Interviewer: The target is a DUF5615 domain-containing protein from Candidatus Methanomassiliicoccus intestinalis.

Target sequence: MKLFLDEHFTGSKEYYEALGWDVTTVQDEGLKGKKDREIAEYSKKKGYLLITRDELPYNISKLIGGKCFRVTEAMIAEMVSENIKMTFDELK

Starting minibinder: SEERAARNVAKGLLLAARDRSPLHAVNLYPHIQSQGRLGGNVKRQLAKMAGGNNVEAADRIMNLLAEFARTRKSRVWDELVRELEKVAAAQ

The two are predicted to dock like this:
């Protein structure tokens, strides 16, 4: 399964690759500037897992039967909290 | 390829240090451990990146990463960051 990073996450490619993921981006696929529906449809056609922060491409993917994972504020807060605890021993 | 996977992990460590992302560094360790040859290949990549095939620098980094993954102590993270920043500066 290849991860497909939307334009919010193109700078994260190397972080996912370091964790062992096979990764492509909207830019790598020549889709920069395309609308959410086009990106979601392309992702389904290719069998990719679309990674997005936005509700619209997530909802489109669900409607057409594509695979999508939405990054949420709760996930970000949990990750920031864990990083704080590793940075400052007194806050553990 | 195995070389690319190892290079991706080594770059990931450098990025985690640059960005001060200790959770990312900790999560790279189980990935390394789950693939038997990956740890040795990552060490080899770090030695090359450190310049002059510096195996001692690579060993220090891998030992610090293992200790950080185990203890999660900020003093170990700070040492790991310093060693990784030396490698980044050699690039």
């Amino acid at each position: 399964m290849k991860l497909f990073l939307d334009e919010h996450f193109t700078g994260s490619k190397e972080y996912y690759e370091a964790l062992g993921w096979d990764v492509t981006t909207v830019q790598d696929e020549g889709l920069k500037g395309k609308k959410d529906r086009e990106i979601a449809e392309y992702s389904k056609k290719k069998g990719y897992l679309l990674i997005t922060r936005d509700e619209l491409p997530y909802n489109i993917s669900k409607l057409i039967g594509g695979k999508c994972f939405r990054v949420t504020e709760a996930m970000i807060a949990e990750m920031v909290s864990e990083n704080i605890k590793m940075t400052f021993d007194e806050l553990k | 390829s195995e070389e690319r996977a190892a290079r991706n992990v080594a770059k990931g460590l450098l990025l985690a240090a640059r960005d001060r992302s200790p959770l990312h560094a900790v999560n790279l360790y189980p990935h390394i451990q789950s693939q038997g040859r990956l740890g040795g290949n990552v060490k080899r990549q770090l030695a090359k990146m450190a310049g002059g095939n510096n195996v001692e620098a690579a060993d220090r980094i891998m030992n610090l990463l293992a200790e950080f993954a185990r203890t999660r102590k900020s003093r170990v993270w700070d040492e790991l960051v310093r060693e990784l920043e030396k490698v980044a500066a050699a690039q």

Designer: All structures and binding outcomes here are computer predictions rather than measurements.

Interviewer: The first design changes the binder's L to M at position 15 and V to W at position 26. In helix 1, L15 rests against target E14 and Y15; in helix 2, V26 meets target M86. Do these mutations make the binder less effective?

Designer: No, it is predicted to be about equally effective. Both new residues keep those partners, and binder R72 gains a salt bridge with target E82. These hydrophobic replacements seem tolerated, but only improvements carry forward, so the starting sequence remains our template.

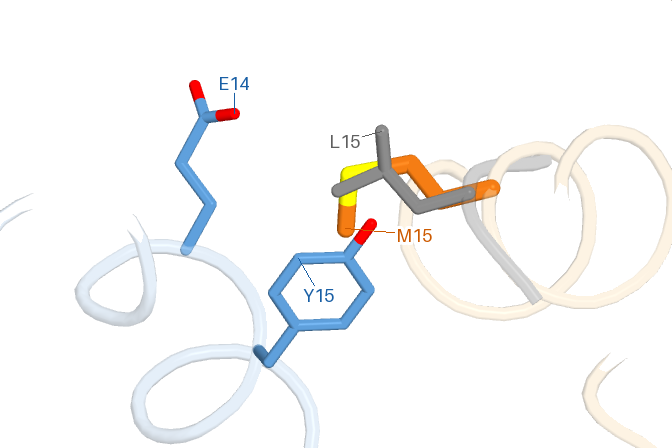
L to M at position 15, with the old side chain gray, the new one orange, and target E14 and Y15 blue. Throughout, dashed lines are the polar contacts of just the one model drawn; the text follows the consensus of the predictions, so the two can differ.

Interviewer: Binder R18, in helix 1, hydrogen-bonds to target Y15. Binder R72, in a loop, touches target M86 and makes a backbone hydrogen bond to K92. Tell me if R to M at position 18 with R to E at position 72 compromises binding.

Designer: No, predicted binding is intact, and the template stays. M18 has no stable contact, suggesting the arginine's hydrogen bond is dispensable. E72 keeps both contacts, neither of which needs a positive charge.

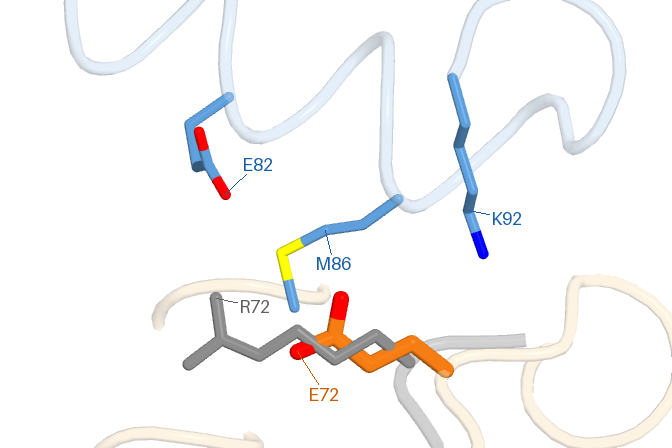
R to E at position 72, with target E82, M86 and K92.

Interviewer: Next come R to H at position 72 and S to R at position 74. S74, in helix 5, touches target T87 and hydrogen-bonds to D89 through backbone and side chain. Does this pair hurt binding?

Designer: No, modelled binding is essentially unchanged, so the template stands. H72 retains the contacts with target M86 and K92. R74 trades the bonds to target D89 for packing there and a bond to the T87 backbone, perhaps an even exchange. Binder P22 and L23 lose some packing.

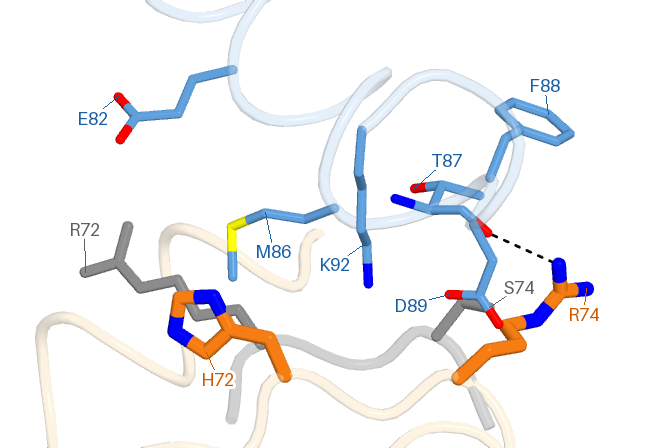
S to R at position 74 and R to H at position 72, near target M86, T87, D89 and K92.

Interviewer: Binder R75, in helix 5, only grazes target D89. Is R to S at position 75 likely to reinforce the interaction?

Designer: No, it is predicted to leave it as is. Serine is just as peripheral, which probably explains why. The template is unchanged.

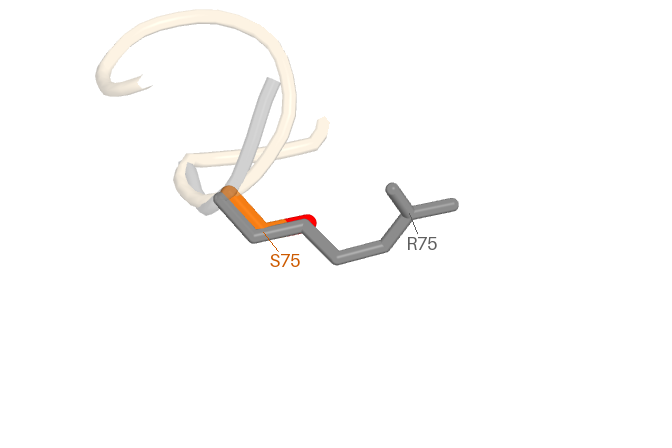
R to S at position 75, with no target residue close enough to draw.

Interviewer: Binder N27, in helix 2, brushes target L19, while binder F68, in helix 4, lies against target M86. Do N to I at position 27 and F to I at position 68 render the binder less effective?

Designer: No, more effective in the prediction, and this becomes the template. I27 still hardly reaches L19, and I68 has no persistent contact. Binder L15 gains a backbone hydrogen bond to target Y15, and binder R72 a salt bridge with target E82. The benefit may be indirect, and neither mutation can claim it alone.

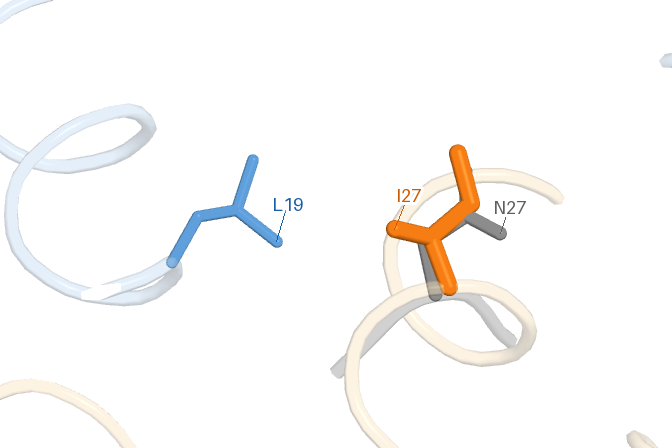
N to I at position 27, beside target L19.

Interviewer: Binder H24, in helix 2, sits against target Y15 and L19. Tell me if H to Y at position 24 compromises binding.

Designer: It doesn't; it strengthens predicted binding and joins the template. Y24 keeps both partners and adds a hydrogen bond to the target's Y15 backbone, while binder I68 now reaches target M86. Tyrosine probably suits this spot by combining a ring for packing with a hydroxyl that reaches the backbone.

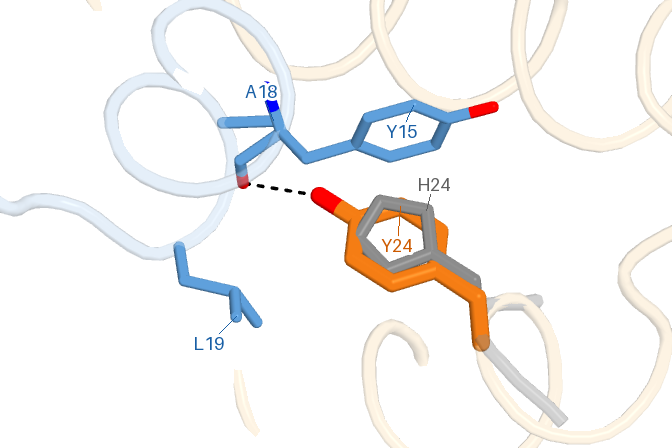
H to Y at position 24, with target Y15, A18 and L19.

Interviewer: Binder G12, in helix 1, makes marginal contact with target Y15 and A18. Does G to F at position 12 hurt binding?

Designer: Yes, it hurts predicted binding badly and is dropped. No reliable bound arrangement emerges, so the new contacts are unknown. Possibly the helix lies too close to the target to fit a ring here.

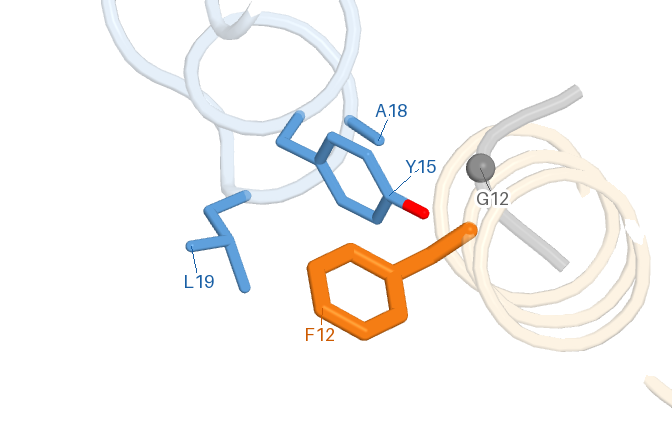
G to F at position 12, with target Y15, A18 and L19.

Interviewer: Binder L15 contacts target E14 and Y15. Binder L23, in helix 2, nestles against target M79, E82 and M86, with a backbone hydrogen bond to N83. Are L to E at position 15 and L to V at position 23 likely to reinforce the interaction?

Designer: No, they are expected to undermine it severely, so the template stays. Binder E15 still touches target Y15 but puts negative charge beside E14. V23 swaps packing against target M86 for N83. The binder also loses its R72 salt bridge and a bond from H31 to the target's A18 backbone. Charge repulsion is a plausible cause, though this design doesn't isolate it.

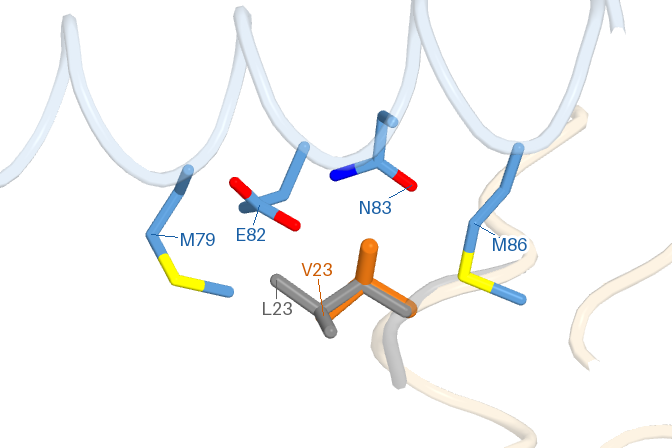
L to V at position 23, with target M79, E82, N83 and M86.

Interviewer: Binder S74 still engages target T87 and D89. Does S to N at position 74 make the binder less effective?

Designer: No, it is modelled as about equally effective, and serine stays. Asparagine gives up the side-chain bond to target D89 but bonds to the backbones of M86 and T87, which may compensate.

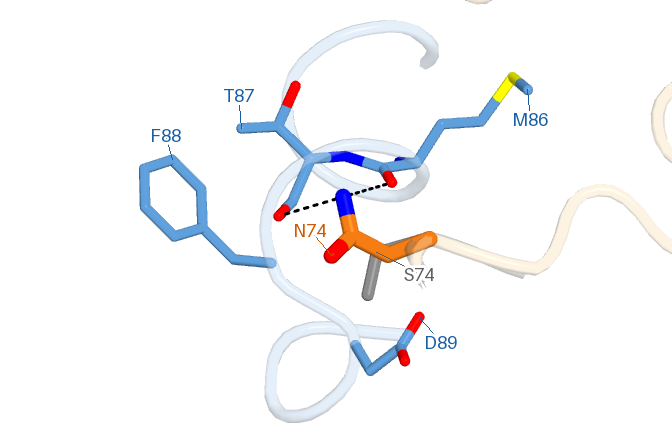
S to N at position 74, with target M86, T87, F88 and D89.

Interviewer: Binder I27 only skims target L19. Tell me if I to A at position 27 compromises binding.

Designer: It doesn't; computed binding strengthens, and A27 enters the template. Alanine also scarcely touches L19, but binder R18 bonds to target Y15 again and binder H31 meets target G20. Meanwhile, binder K11 loses its contacts with target E14, and binder L15 its backbone bond. A smaller side chain may let its neighbours settle differently.

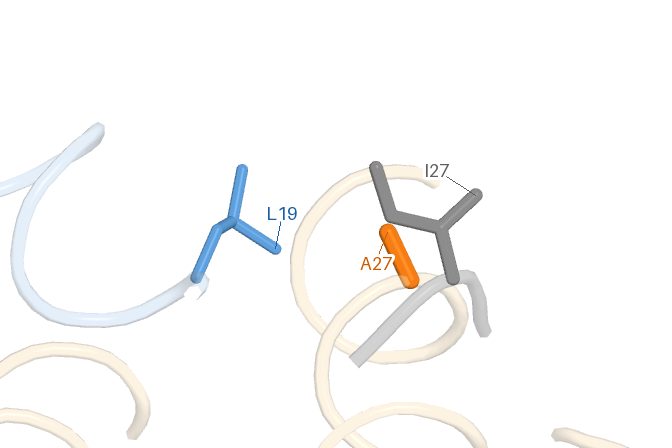
I to A at position 27, beside target L19.

Interviewer: Now take L to V at position 23 with K to M at position 73. L23 lies against target M79, E82 and M86, while K73, in the loop, brushes target M86, D89 and K92. Does this hurt binding?

Designer: No, it is predicted to help, and both join the template. V23 packs against target M79, E82 and N83, keeping the backbone bond to N83. M73 remains peripheral, and binder K11 regains its salt bridge with target E14. Either mutation could be responsible, but the result points toward binder E15 as the earlier problem.

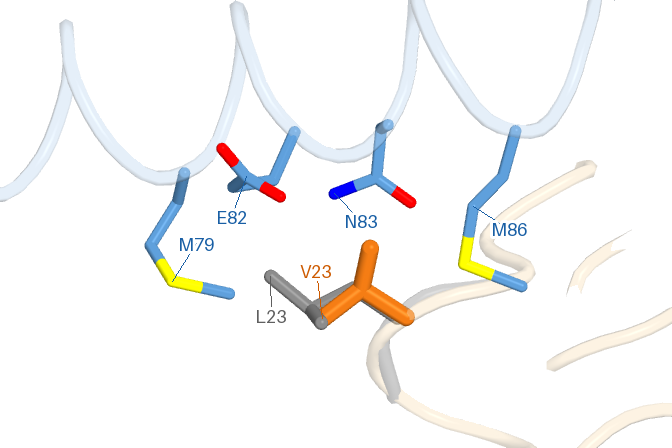
L to V at position 23, among target M79, E82, N83 and M86.

Interviewer: Binder V9, in helix 1, grazes target A18, and binder P22, in helix 2, rests on target N83 and M86. Are V to I at position 9 and P to M at position 22 likely to reinforce the interaction?

Designer: No, the prediction is far weaker, and neither is kept. I9 remains marginal, M22 meets only target M86, and binder V23 loses target M79 and its bond to N83. The binder's K11 salt bridge also goes. Proline's rigidity may position its neighbour, though I9 could share the blame.

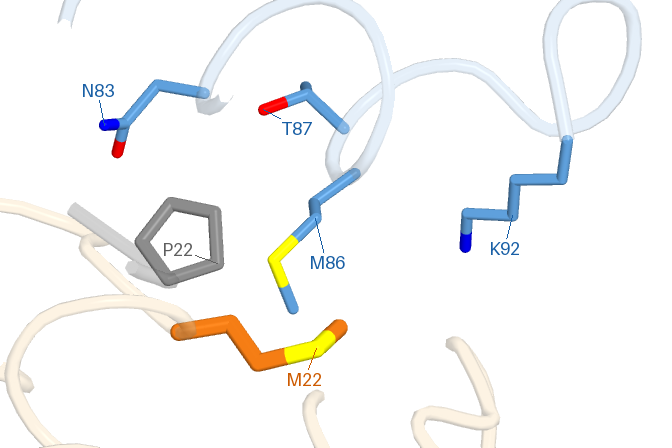
P to M at position 22, with target N83, M86, T87 and K92.

Interviewer: Binder K11, in helix 1, both packs against and forms a salt bridge with target E14. Does K to R at position 11 render the binder less effective?

Designer: No, about equally effective by prediction, so lysine stays. Arginine keeps that bridge without the packing, and the binder's R72 bridge disappears. Either positive side chain seems to serve.

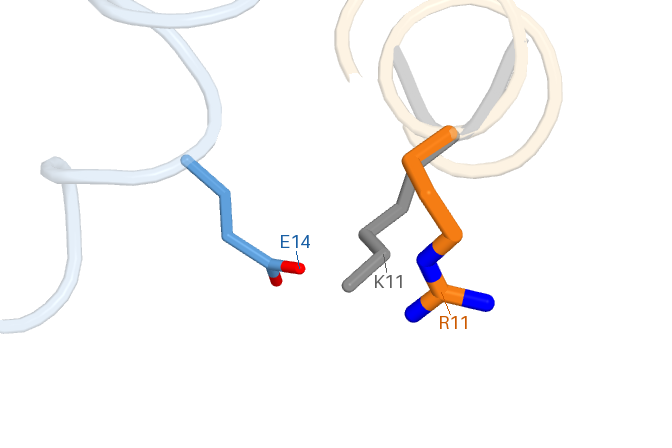
K to R at position 11, beside target E14.

Interviewer: In binder helix 2, L28 covers target A18 and L19, while H31 touches target L19 and G20 and bonds to the L19 backbone. Tell me if L to V at position 28 with H to M at position 31 compromises binding.

Designer: Yes, predicted binding is severely compromised, and the template stands. The shorter valine hardly reaches target L19, and methionine touches it without the hydrogen bond. The thinner coverage of this patch probably matters, but the two effects can't be separated.

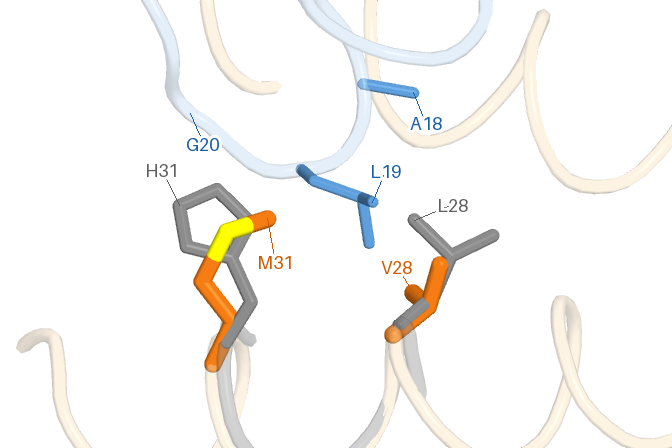
H to M at position 31 and L to V at position 28, with target A18, L19 and G20.

Interviewer: Binder P22 rests on target N83 and M86, and binder R75 skims target D89. Do P to A at position 22 and R to Q at position 75 hurt binding?

Designer: Yes, they hurt modelled binding and are dropped. A22 touches target M86 and makes a backbone bond to N83, Q75 stays marginal, and the binder's K11 and R72 salt bridges vanish. Since position 75 tolerates serine, losing proline is the likelier cause.

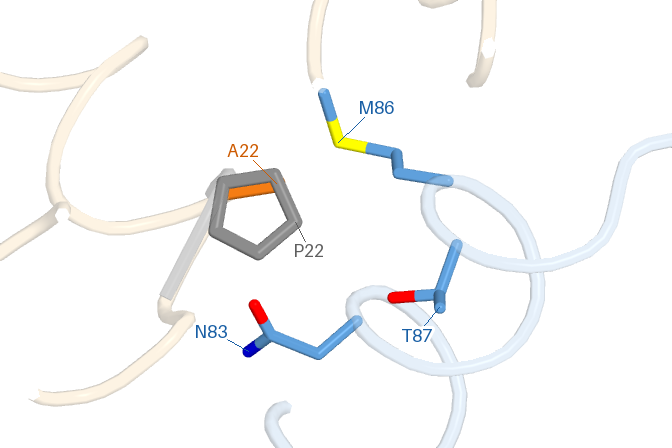
P to A at position 22, with target N83, M86 and T87.

Interviewer: Binder A27 has only glancing contact with target L19. Is A to I at position 27 likely to reinforce the interaction in this template?

Designer: No, it is expected to undermine it, so alanine stays. Isoleucine now packs against L19, but the binder's R72 salt bridge is lost. Both comparisons favor alanine, suggesting that bulk here costs more than the added contact gains.

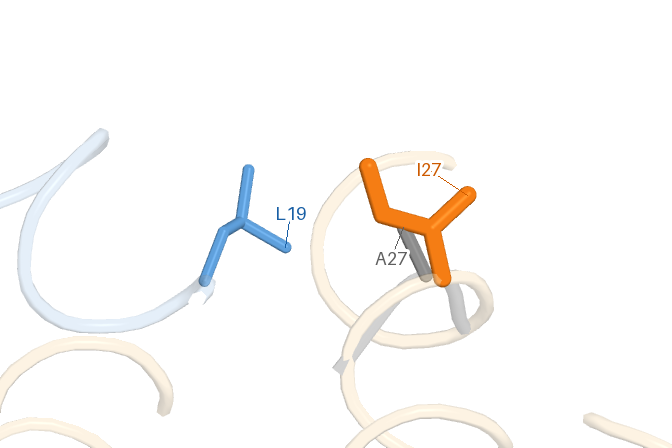
A to I at position 27, beside target L19.

Interviewer: Binder Y24 lies against target Y15 and L19 and bonds to the Y15 backbone. Does Y to K at position 24 make the binder less effective?

Designer: Yes, far less effective in the prediction, and it isn't kept. Lysine retains only the packing with target Y15. Binder S21 gains a bond to target N83, but the binder's R18 hydrogen bond and R72 salt bridge go. A flexible, charged chain probably suits this hydrophobic patch poorly.

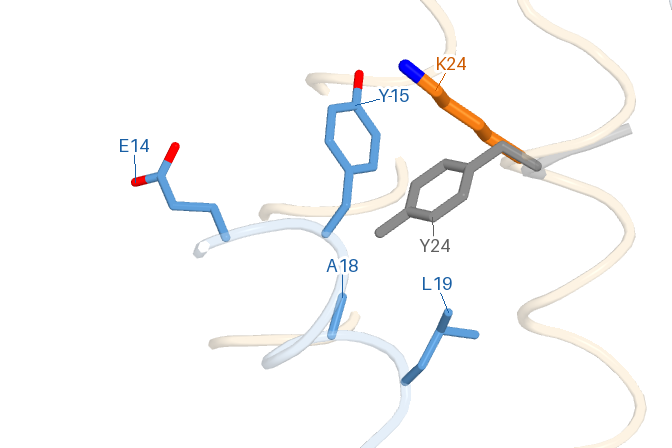
Y to K at position 24, with target E14, Y15, A18 and L19.

Interviewer: Starting from the same tyrosine contacts, tell me if Y to W at position 24 compromises binding.

Designer: Yes, computed binding is heavily compromised, and tyrosine stays. Tryptophan covers target Y15, A18 and L19 but lacks the bond to the backbone. Binder L15 and H31 gain hydrogen bonds, while the same R18 and R72 interactions disappear. Aromatic character alone seems insufficient; tyrosine's size and hydroxyl probably both count.

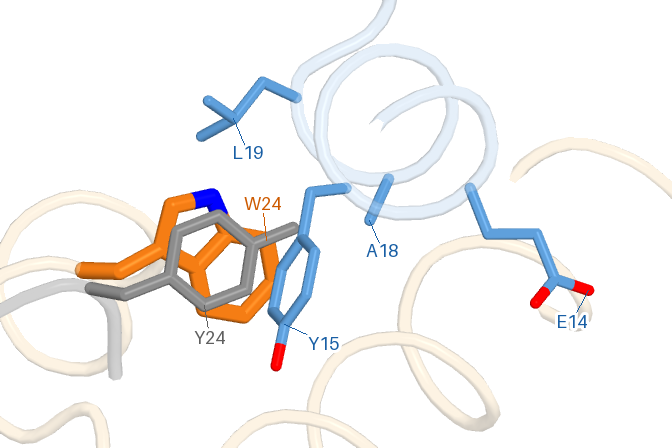
Y to W at position 24, with target E14, Y15, A18 and L19.

Interviewer: In this template, binder L15 packs against only target Y15. Does L to H at position 15 hurt binding?

Designer: Yes, predicted binding falls sharply, so leucine stays. Histidine touches target E14 and Y15, but binder K11 loses its bridge to E14. With methionine tolerated and glutamate part of a much poorer design, this position appears to prefer a nonpolar chain.

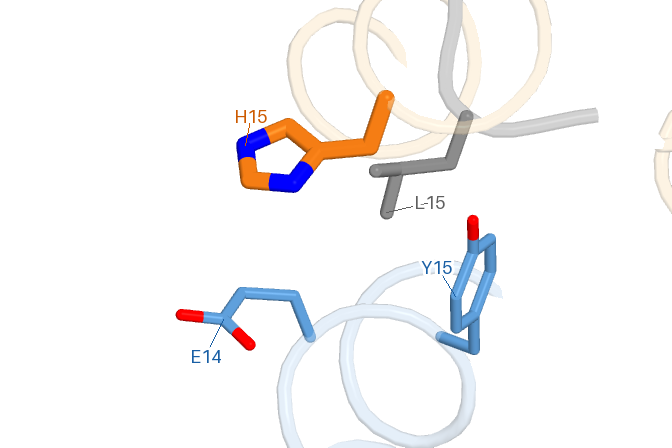
L to H at position 15, with target E14 and Y15.

Interviewer: Which design comes out best overall?

Designer: The one carrying L to V at position 23, H to Y at position 24, N to A at position 27, F to I at position 68 and K to M at position 73. It is predicted to bind far better than the start, with a confidently modelled interface.

Final sequence: SEERAARNVAKGLLLAARDRSPVYAVALYPHIQSQGRLGGNVKRQLAKMAGGNNVEAADRIMNLLAEIARTRMSRVWDELVRELEKVAAAQ

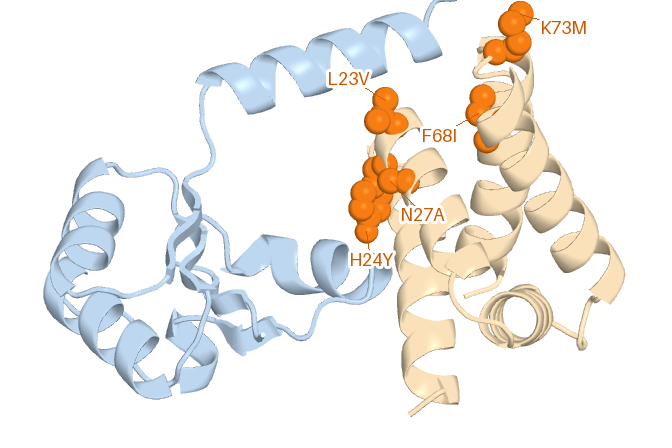
The final complex, with the target pale blue, the binder pale orange and side chains that differ from the start as orange spheres.

Interviewer: What does this target want from a binder?

Designer: The predictions favor covering two patches. Around target Y15, A18 and L19, they favor a binder with tyrosine at 24, a nonpolar chain at 15, small residues at 12 and 27, and L28 and H31 kept together. Binder D19 supplies another hydrogen bond to target Y15, and lysine or arginine at 11 pairs with target E14.

Along target M79 to D89, they favor binder P22, V23 in combination with M73, and hydrophobic residues at 26 and 68 against target M86. Binder positions 72, 74 and 75 accept varied polar side chains.

They argue against phenylalanine at 12, histidine or probably glutamate at 15, lysine or tryptophan at 24, and probably any loss of proline at 22. Fit seems to matter more than the amount of contact: tryptophan at 24 and isoleucine at 27 each touch more of the target, yet weaken predicted binding.